Interviewer: The starting design is a nanobody against a DUF2528 family protein from Massilia.

Target sequence: MKRYVLTYDFMGNEVVVDIDHCICTDALLHEINNFWSEADFRLSQADDNVLHAVLKMLCCRVLHSSVADWNAMHEFKVKGVEGWPLLDGSAGITLVSVDDWEFDEEEVSIKEQAA

Starting nanobody: QVQLVESGGGLVQAGGSLRLSCAASGRTISTYAMGWFRQAQGKEREFVATISWSGGSTYYTNSVKGRFTISRDDATNTVYLQMNSLKPEDTAIYYCAARGPTSLGPVDDEDGYDYWGQGTQVTVSS

Predicted structure:
């Protein structure tokens, strides 16, 4: 069992997963990576490391879900998400935590433009 | 290979209760998420409930929430559906299904389930 802390560097948001490599095999990781288009591109961008390709994709998908849906943990661990196994440890992948998005009204700028 | 056999169906009056059982054989289901689906005459099969491999999480279709309880007993390799406050619209064939640990996609999608029982009829009279 290894813990991975995935950071979306631009904003510093973190996603934490635990991987049991005895259950989460390379075969499973390739199945996840190949479910969506651009699998070869993701692999090449990860220096042919399929674990890293999947983890980078997972970080983006979970963070995107946390903006769109109220509870990304519930979506990925209980309801299930298209293209992903349940992240409840049954497939060797456990979603441990997802940073919340915060939108601050003080960071909003307003500009009028003539039509 | 996993074989699933449902039992406990029957005729019951509205407001009554039934407990369905799903006995698994051939392999332990301890690593499987388990689900119940149902099919009323003339309708497509629909998701009812699922329970995670550890038993720590359950998920129900809205129409049965608060009335049905899914549970599992890994020692006996059996899954249960306790159905309370039954209504005529609960009349259907109830199917037990097993979802492999590496299946992808939502738990309410029947395509993610590898093994299915033959079904047990539940009839709720008014």
């Amino acid at each position: 069992m290894k813990r991975y802390v995935l950071t979306y560097d631009f904003m510093g948001n973190e996603v934490v997963v635990d991987i049991d490599h005895c259950i989460c095999t390379d075969a499973l990781l390739h199945e996840i990576n190949n479910f969506w288009s651009e699998a070869d591109f993701r692999l090449s961008q990860a220096d042919d490391n399929v674990l890293h390709a999947v983890l980078k994709m997972l970080c983006c998908r979970v963070l995107h879900s946390s903006v769109a849906d109220w509870n990304a943990m519930h979506e990925f661990k209980v309801k299930g998400v298209e293209g992903w196994p349940l992240l409840d440890g049954s497939a060797g992948i456990t979603l441990v935590s997802v940073d919340d998005w915060e939108f601050d009204e003080e960071e909003v700028s307003i500009k009028e433009q003539a039509a | 290979q996993v074989q699933l056999v449902e039992s406990g169906g029957g005729l019951v009056q509205a407001g009554g209760s039934l407990r369905l059982s799903c006995a698994a054989s051939g392999r332990t289901i301890s690593t499987y998420a388990m689900g119940w689906f149902r099919q009323a005459q003339g309708k497509e099969r629909e998701f009812v409930a699922t329970i995670s491999w550890s038993g720590g999480s359950t998920y129900y279709t809205n129409s049965v929430k608060g009335r049905f309880t899914i549970s599992r007993d890994d020692a006996t390799n059996t899954v249960y559906l306790q159905m309370n406050s039954l209504k005529p619209e609960d009349t259907a064939i109830y199917y037990c299904a097993a979802r492999g640990p590496t299946s992808l996609g939502p738990v309410d999608d029947e395509d993610g389930y590898d093994y299915w029982g033959q079904g047990t009829q539940v009839t709720v009279s008014s």

With each chain numbered sequentially, rather than by an antibody scheme, how does it sit?

Designer: Mostly on CDR3. Its Leu104 lies against target Glu31 and Gly83 through Pro85, while Gly105 and Val107 make backbone hydrogen bonds with target Trp84 and Lys79. In CDR2, Trp53 hydrogen-bonds to the backbone of target Asp88. These structures and all effects on binding are computed estimates, untested by experiment.

Interviewer: With that as the reference, take Tyr59Arg + Pro101Ile + Thr102Ala. The original residues touch target Lys79, Ser90 and Leu28, respectively. Is this mutant predicted to bind worse?

Designer: Yes, far worse, with no reliable placement on the target. Arginine might repel Lys79, and losing proline might loosen CDR3, but the effects can't be separated.

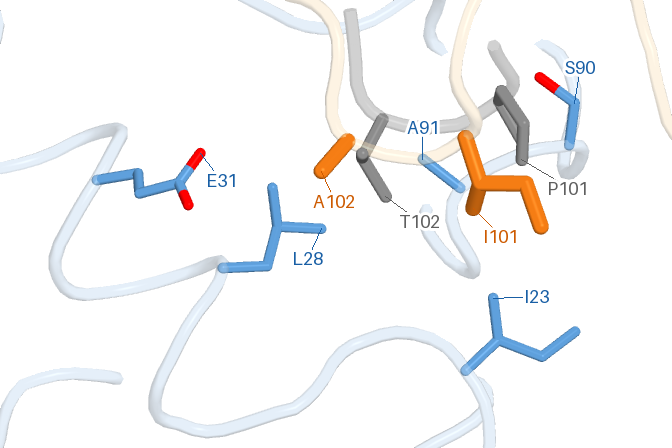
Pro101Ile and Thr102Ala near target Leu28 and Ser90, with old side chains gray, new ones orange and target residues blue. These views use one predicted model apiece and draw its polar contacts as dashes; a bond that most other predictions lack is treated as absent in the text.

Interviewer: In Ser103Gly + Pro106Tyr + Val107Leu, the serine grazes target Trp84 through Leu86, the proline meets Gly80 and Glu82, and the valine meets Lys79 and Leu86. A predicted improvement, or a liability?

Designer: A large predicted liability, and the binding geometry is uncertain. Adding glycine while removing proline could leave the loop too flexible.

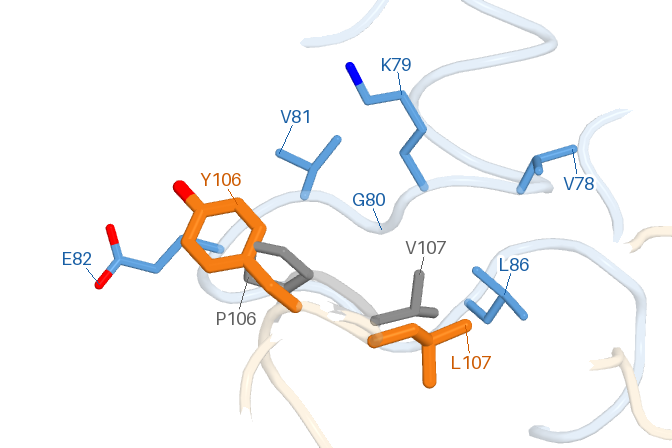
Val107Leu and Pro106Tyr beside target Val78 through Glu82 and Leu86.

Interviewer: Thr102 rests on target Leu28. Before I order Thr102Tyr, is it expected to hurt binding?

Designer: No, it's expected to help, and it becomes the reference. Tyr102 keeps Leu28, adds target Ala91 and hydrogen-bonds to the backbone of Ile23, although Trp53 loses target Gly89. The ring probably covers nonpolar surface while carrying its hydroxyl to a partner threonine can't reach.

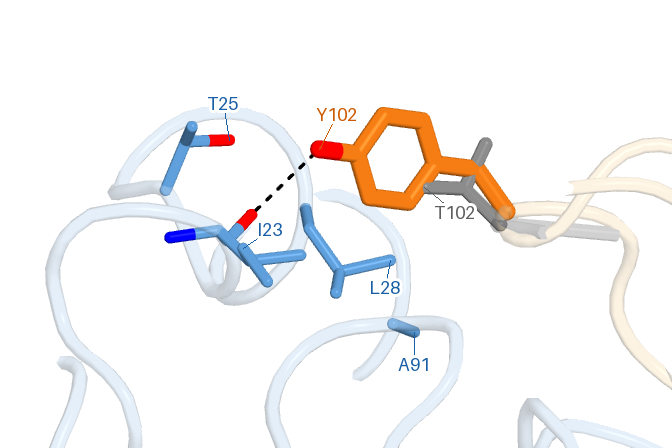
Thr102Tyr among target Ile23, Thr25, Leu28 and Ala91.

Interviewer: Ser57, in CDR2, touches target Val78. Will Ser57Phe bind worse in the prediction?

Designer: Yes, far worse. The ring still touches Val78 and gains no new partner. The contacts don't explain so large a drop.

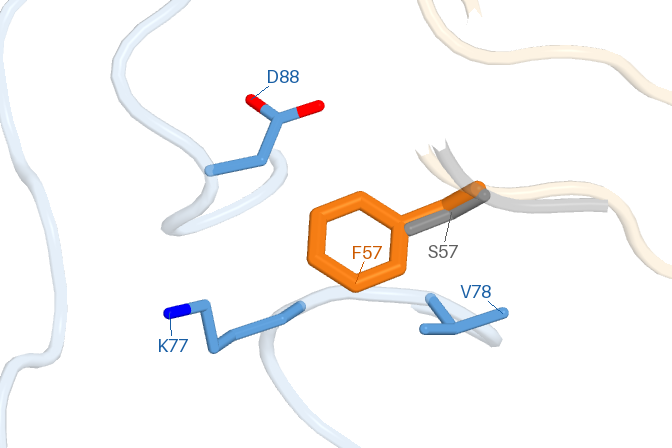
Ser57Phe near target Lys77, Val78 and Asp88.

Interviewer: Val107 has its backbone bond to target Lys79 and leans on Lys79 and Leu86. Is Val107Gln a modeled gain or loss?

Designer: Neither; it's predicted to be about neutral, so the reference stays. Glutamine keeps those contacts and hydrogen-bonds to the backbone of target Val78. Leu104 picks up target Ile32, but Ser57 loses Val78, so the changes may cancel.

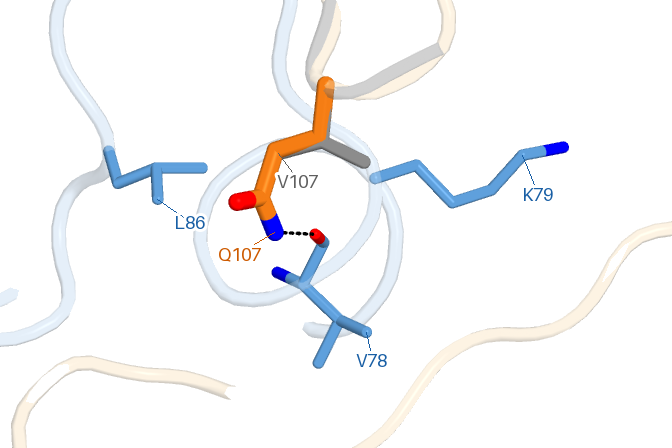
Val107Gln beside target Val78, Lys79 and Leu86.

Interviewer: Consider Ser57Ile + Arg99Lys + Tyr102Gly. Ser57 contacts target Val78, Arg99 skims Trp84 and Leu86, and Tyr102 engages Ile23, Leu28 and Ala91. Should I expect binding to suffer?

Designer: Yes, it's predicted to suffer badly, with no dependable docking arrangement. Glycine removes the tyrosine's ring and hydroxyl, a plausible cause, though not an isolated one.

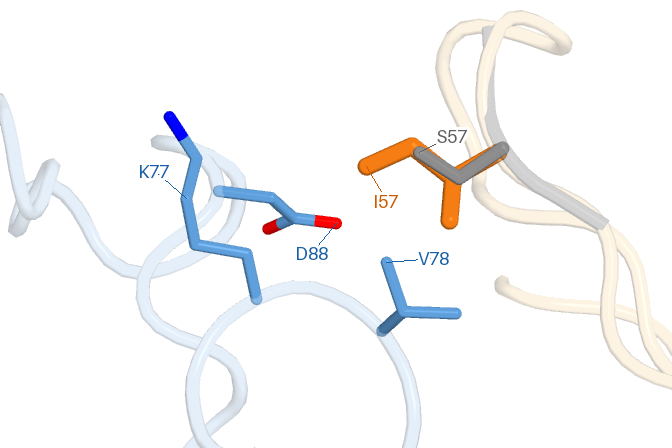
Ser57Ile overlaid on the reference pose, near target Lys77, Val78 and Asp88.

Interviewer: In Ser52His + Tyr59Trp + Pro106Phe, Ser52 just brushes target Asp88, Tyr59 lies on Val78 and Lys79, and Pro106 meets Glu82. Is predicted binding worse?

Designer: Yes, far worse, and where it sits is unclear. All the replacements are bulkier, so crowding is possible.

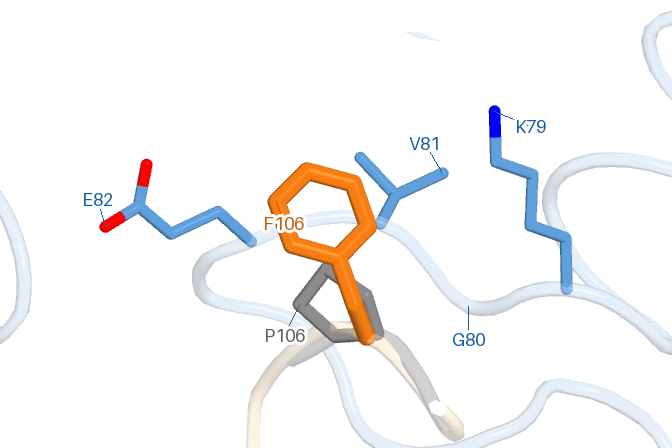
Pro106Phe alongside target Lys79 through Glu82.

Interviewer: Ser57Gln + Pro106Phe changes residues touching target Val78 and Glu82, respectively. Does the prediction make it an asset or a liability?

Designer: A large predicted liability. Gln57 keeps Val78, and Phe106 spreads over target Gly80, Val81 and Glu82. Proline's hold on the loop's shape may matter more than extra contact, though Gln57 could also be responsible.

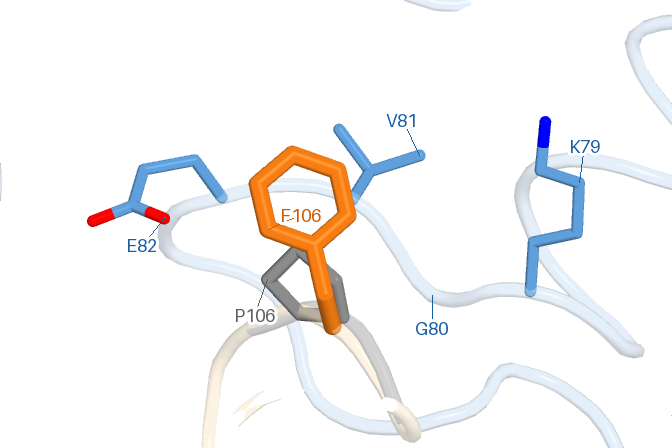
Pro106Phe against target Gly80, Val81 and Glu82.

Interviewer: Ser103 hardly reaches target Trp84, Pro85 and Leu86. If I order Ser103Gly alone, is it predicted to hurt?

Designer: Yes, predicted binding suffers. The same faint contacts remain, so they don't explain it. Glycine may make the loop costlier to hold in its bound shape.

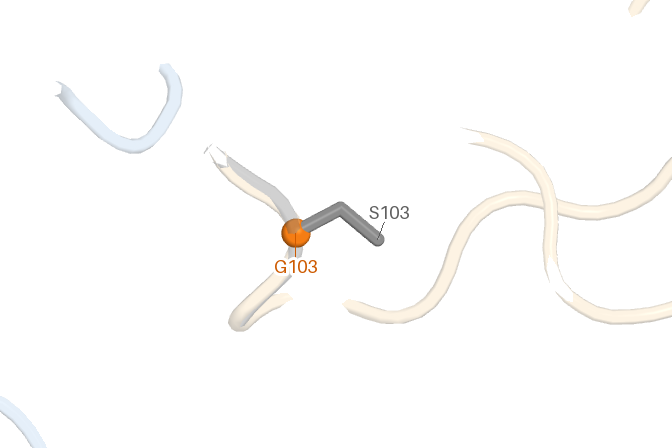
Ser103Gly, with no target residue close enough to be drawn.

Interviewer: Now Ser52His + Arg99Gln + Pro101Leu. Ser52 grazes target Asp88, Arg99 grazes Trp84 and Leu86, and Pro101 rests on Ser90. Is this expected to bind worse?

Designer: Yes, far worse, and the modeled complex is unreliable. Histidine might fit poorly, or CDR3 might need its proline.

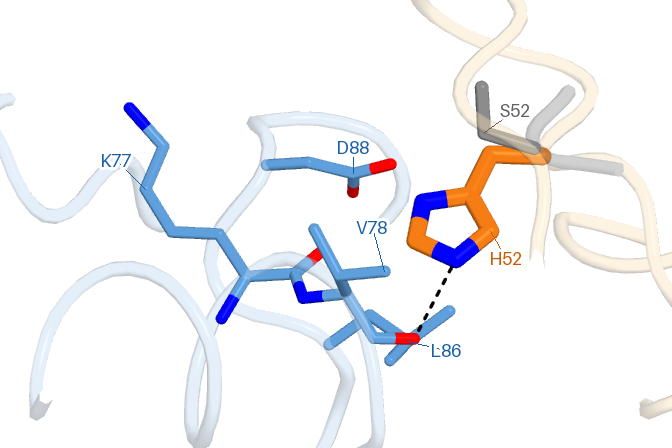
Ser52His near target Lys77, Val78, Leu86 and Asp88.

Interviewer: What about Ser52Asn + Gly105Arg + Val107Gln? Ser52 is at the edge of target Asp88, Gly105 bonds to Trp84 through the backbone, and Val107 engages Lys79 and Leu86. Predicted help or harm?

Designer: It improves predicted binding and becomes the reference. Arg105 trades that backbone bond for a salt bridge with target Glu82. Gln107 again bonds to Val78, which Ser57 releases, and Asn52 only grazes Asp88. Arg99 settles on target Leu86, and Leu104 adds Ile32 and Phe35. Since Val107Gln alone looks neutral, the charge pair is a likely contributor, but it isn't isolated.

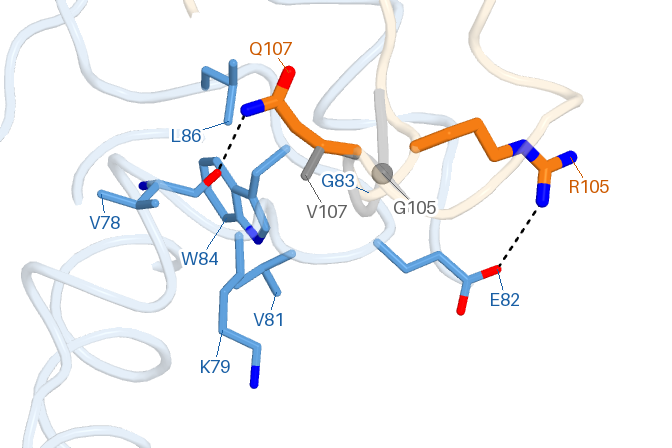
Val107Gln and Gly105Arg near target Val78, Lys79, Glu82 and Trp84.

Interviewer: Tyr102 bonds to target Ile23 and lies against it, Leu28 and Ala91. Before I order Tyr102Trp, does it hurt in the model?

Designer: Yes, predicted binding falls sharply. Tryptophan shifts onto target Ala27, Leu28 and Glu31, leaving Ile23 and Ala91. The site apparently needs tyrosine's shape and hydroxyl, beyond just an aromatic ring.

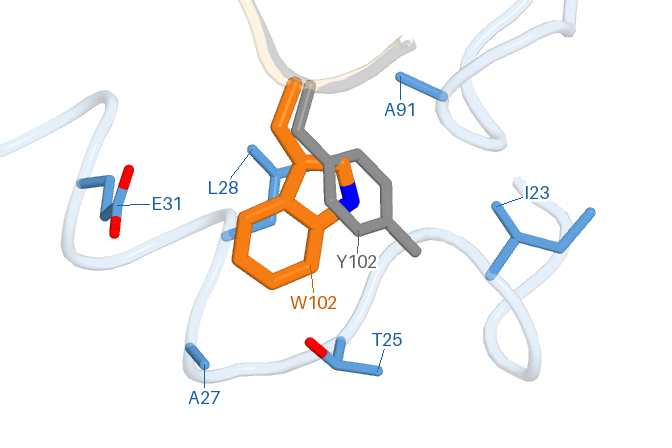
Tyr102Trp among target Ile23, Ala27, Leu28, Glu31 and Ala91.

Interviewer: In this reference, Ser57 scarcely meets target Val78, and Arg99 rests on Leu86. Is Ser57Phe + Arg99Lys predicted to bind worse?

Designer: No, better, and it becomes the reference. Phe57 now contacts target Lys77, Val78 and Asp88. Asn52 gains a hydrogen bond to Asp88, and Trp53 one to its backbone. Lys99 has no lasting target contact, and Gln107 loses its Val78 bond. Given the poor prediction for Ser57Phe earlier, the ring probably needs Lys99 or the mutations adopted in between to seat well.

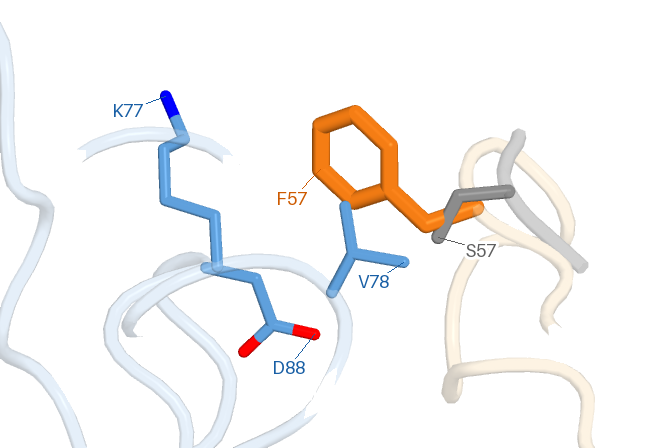
Ser57Phe against target Lys77, Val78 and Asp88.

Interviewer: Take Pro101Leu + Leu104Phe. Pro101 touches target Ser90, while Leu104 nestles among Glu31, Ile32, Phe35 and Gly83 through Pro85, with a backbone bond to Gly83. Is the pair a predicted benefit or a liability?

Designer: A large predicted liability. Leu101 moves to target Ala91, and Phe104 adds Leu28. Tyr102 gains target Glu31 but loses Ala91 and its Ile23 bond, and Pro106 loses Val81. Either mutation could be displacing the loop.

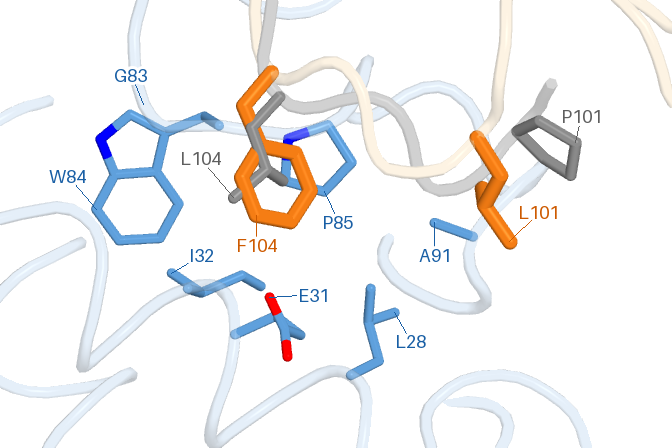
Leu104Phe and Pro101Leu near target Leu28, Ile32, Trp84 and Ala91.

Interviewer: In Arg105Tyr + Pro106Gly + Asp108Glu, Arg105 pairs with target Glu82, Pro106 covers Gly80 through Glu82, and Asp108 skims Lys79. If I order it, should I expect weaker binding?

Designer: Yes, much weaker in the prediction. Tyr105 touches target Phe35, but the salt bridge is gone. Gly106 only brushes Lys79 and Gly80, Glu108 stays marginal, and Trp53 loses its bond to the Asp88 backbone. Losing both charge pairing and rigidity probably contributes.

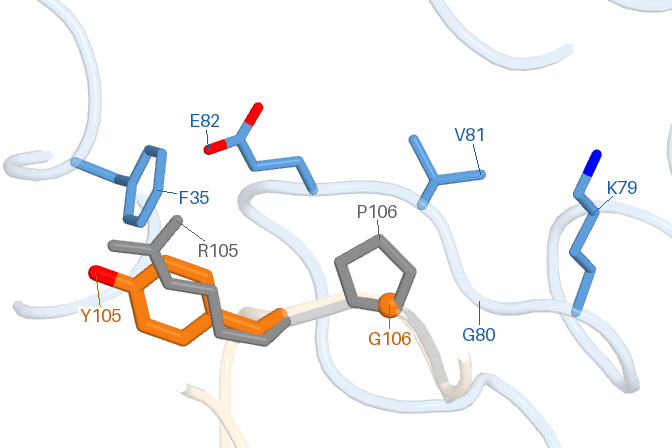
Pro106Gly and Arg105Tyr near target Phe35 and Lys79 through Glu82.

Interviewer: Tyr102Val + Leu104Phe replaces the tyrosine spanning target Ile23, Leu28 and Ala91, and the leucine between Ile32, Phe35 and Trp84. Is predicted binding worse?

Designer: Yes, far worse. Val102 keeps only Leu28. Phe104 gains Leu28 but loses Trp84, and Pro106 loses target Val81. Valine is too short to replace tyrosine, and phenylalanine may be too bulky, though it never appears alone.

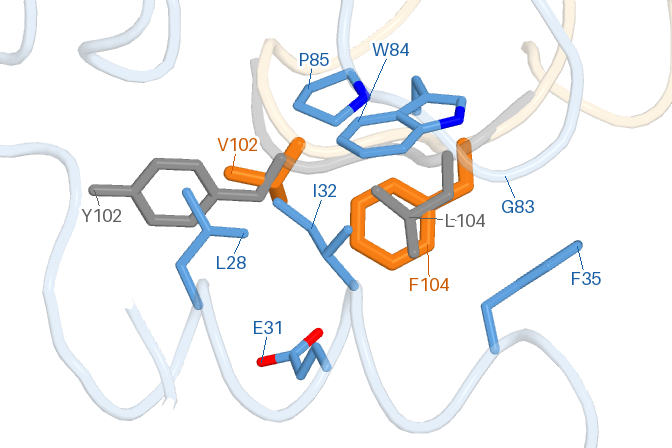
Leu104Phe and Tyr102Val near target Leu28, Ile32, Phe35 and Trp84.

Interviewer: Which design comes out best overall?

Designer: The one carrying Ser52Asn + Ser57Phe + Arg99Lys + Thr102Tyr + Gly105Arg + Val107Gln. It's predicted to bind far better than the start, with a confidently modeled interface.

Final nanobody: QVQLVESGGGLVQAGGSLRLSCAASGRTISTYAMGWFRQAQGKEREFVATINWSGGFTYYTNSVKGRFTISRDDATNTVYLQMNSLKPEDTAIYYCAAKGPYSLRPQDDEDGYDYWGQGTQVTVSS

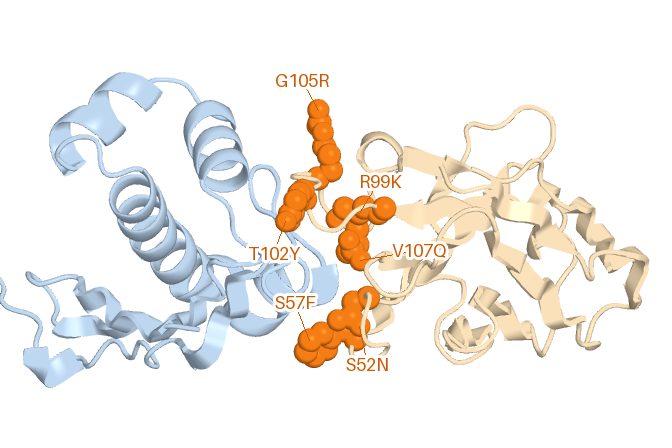
The whole final complex, with the target pale blue, the nanobody pale orange and side chains that differ from the start as orange spheres.

Interviewer: So what does this target want from a binder?

Designer: In CDR3, the predictions favor tyrosine at 102, reaching the backbone of target Ile23, and leucine at 104, between target Ile32, Phe35 and the Trp84 loop. They favor arginine at 105 opposite target Glu82, and either valine or glutamine at 107, with the backbone bonded to target Lys79. In CDR2, they favor Asn52 and Trp53 bonding to target Asp88 and Tyr59 on target Lys79. Phe57 over target Val78 is favored only in the final combination, which includes Lys99.

They argue against tryptophan at 102 and glycine at 103. On evidence from combined mutations only, they also disfavor small residues at 102, histidine at 52, phenylalanine at 104, and replacing the prolines at 101 and 106.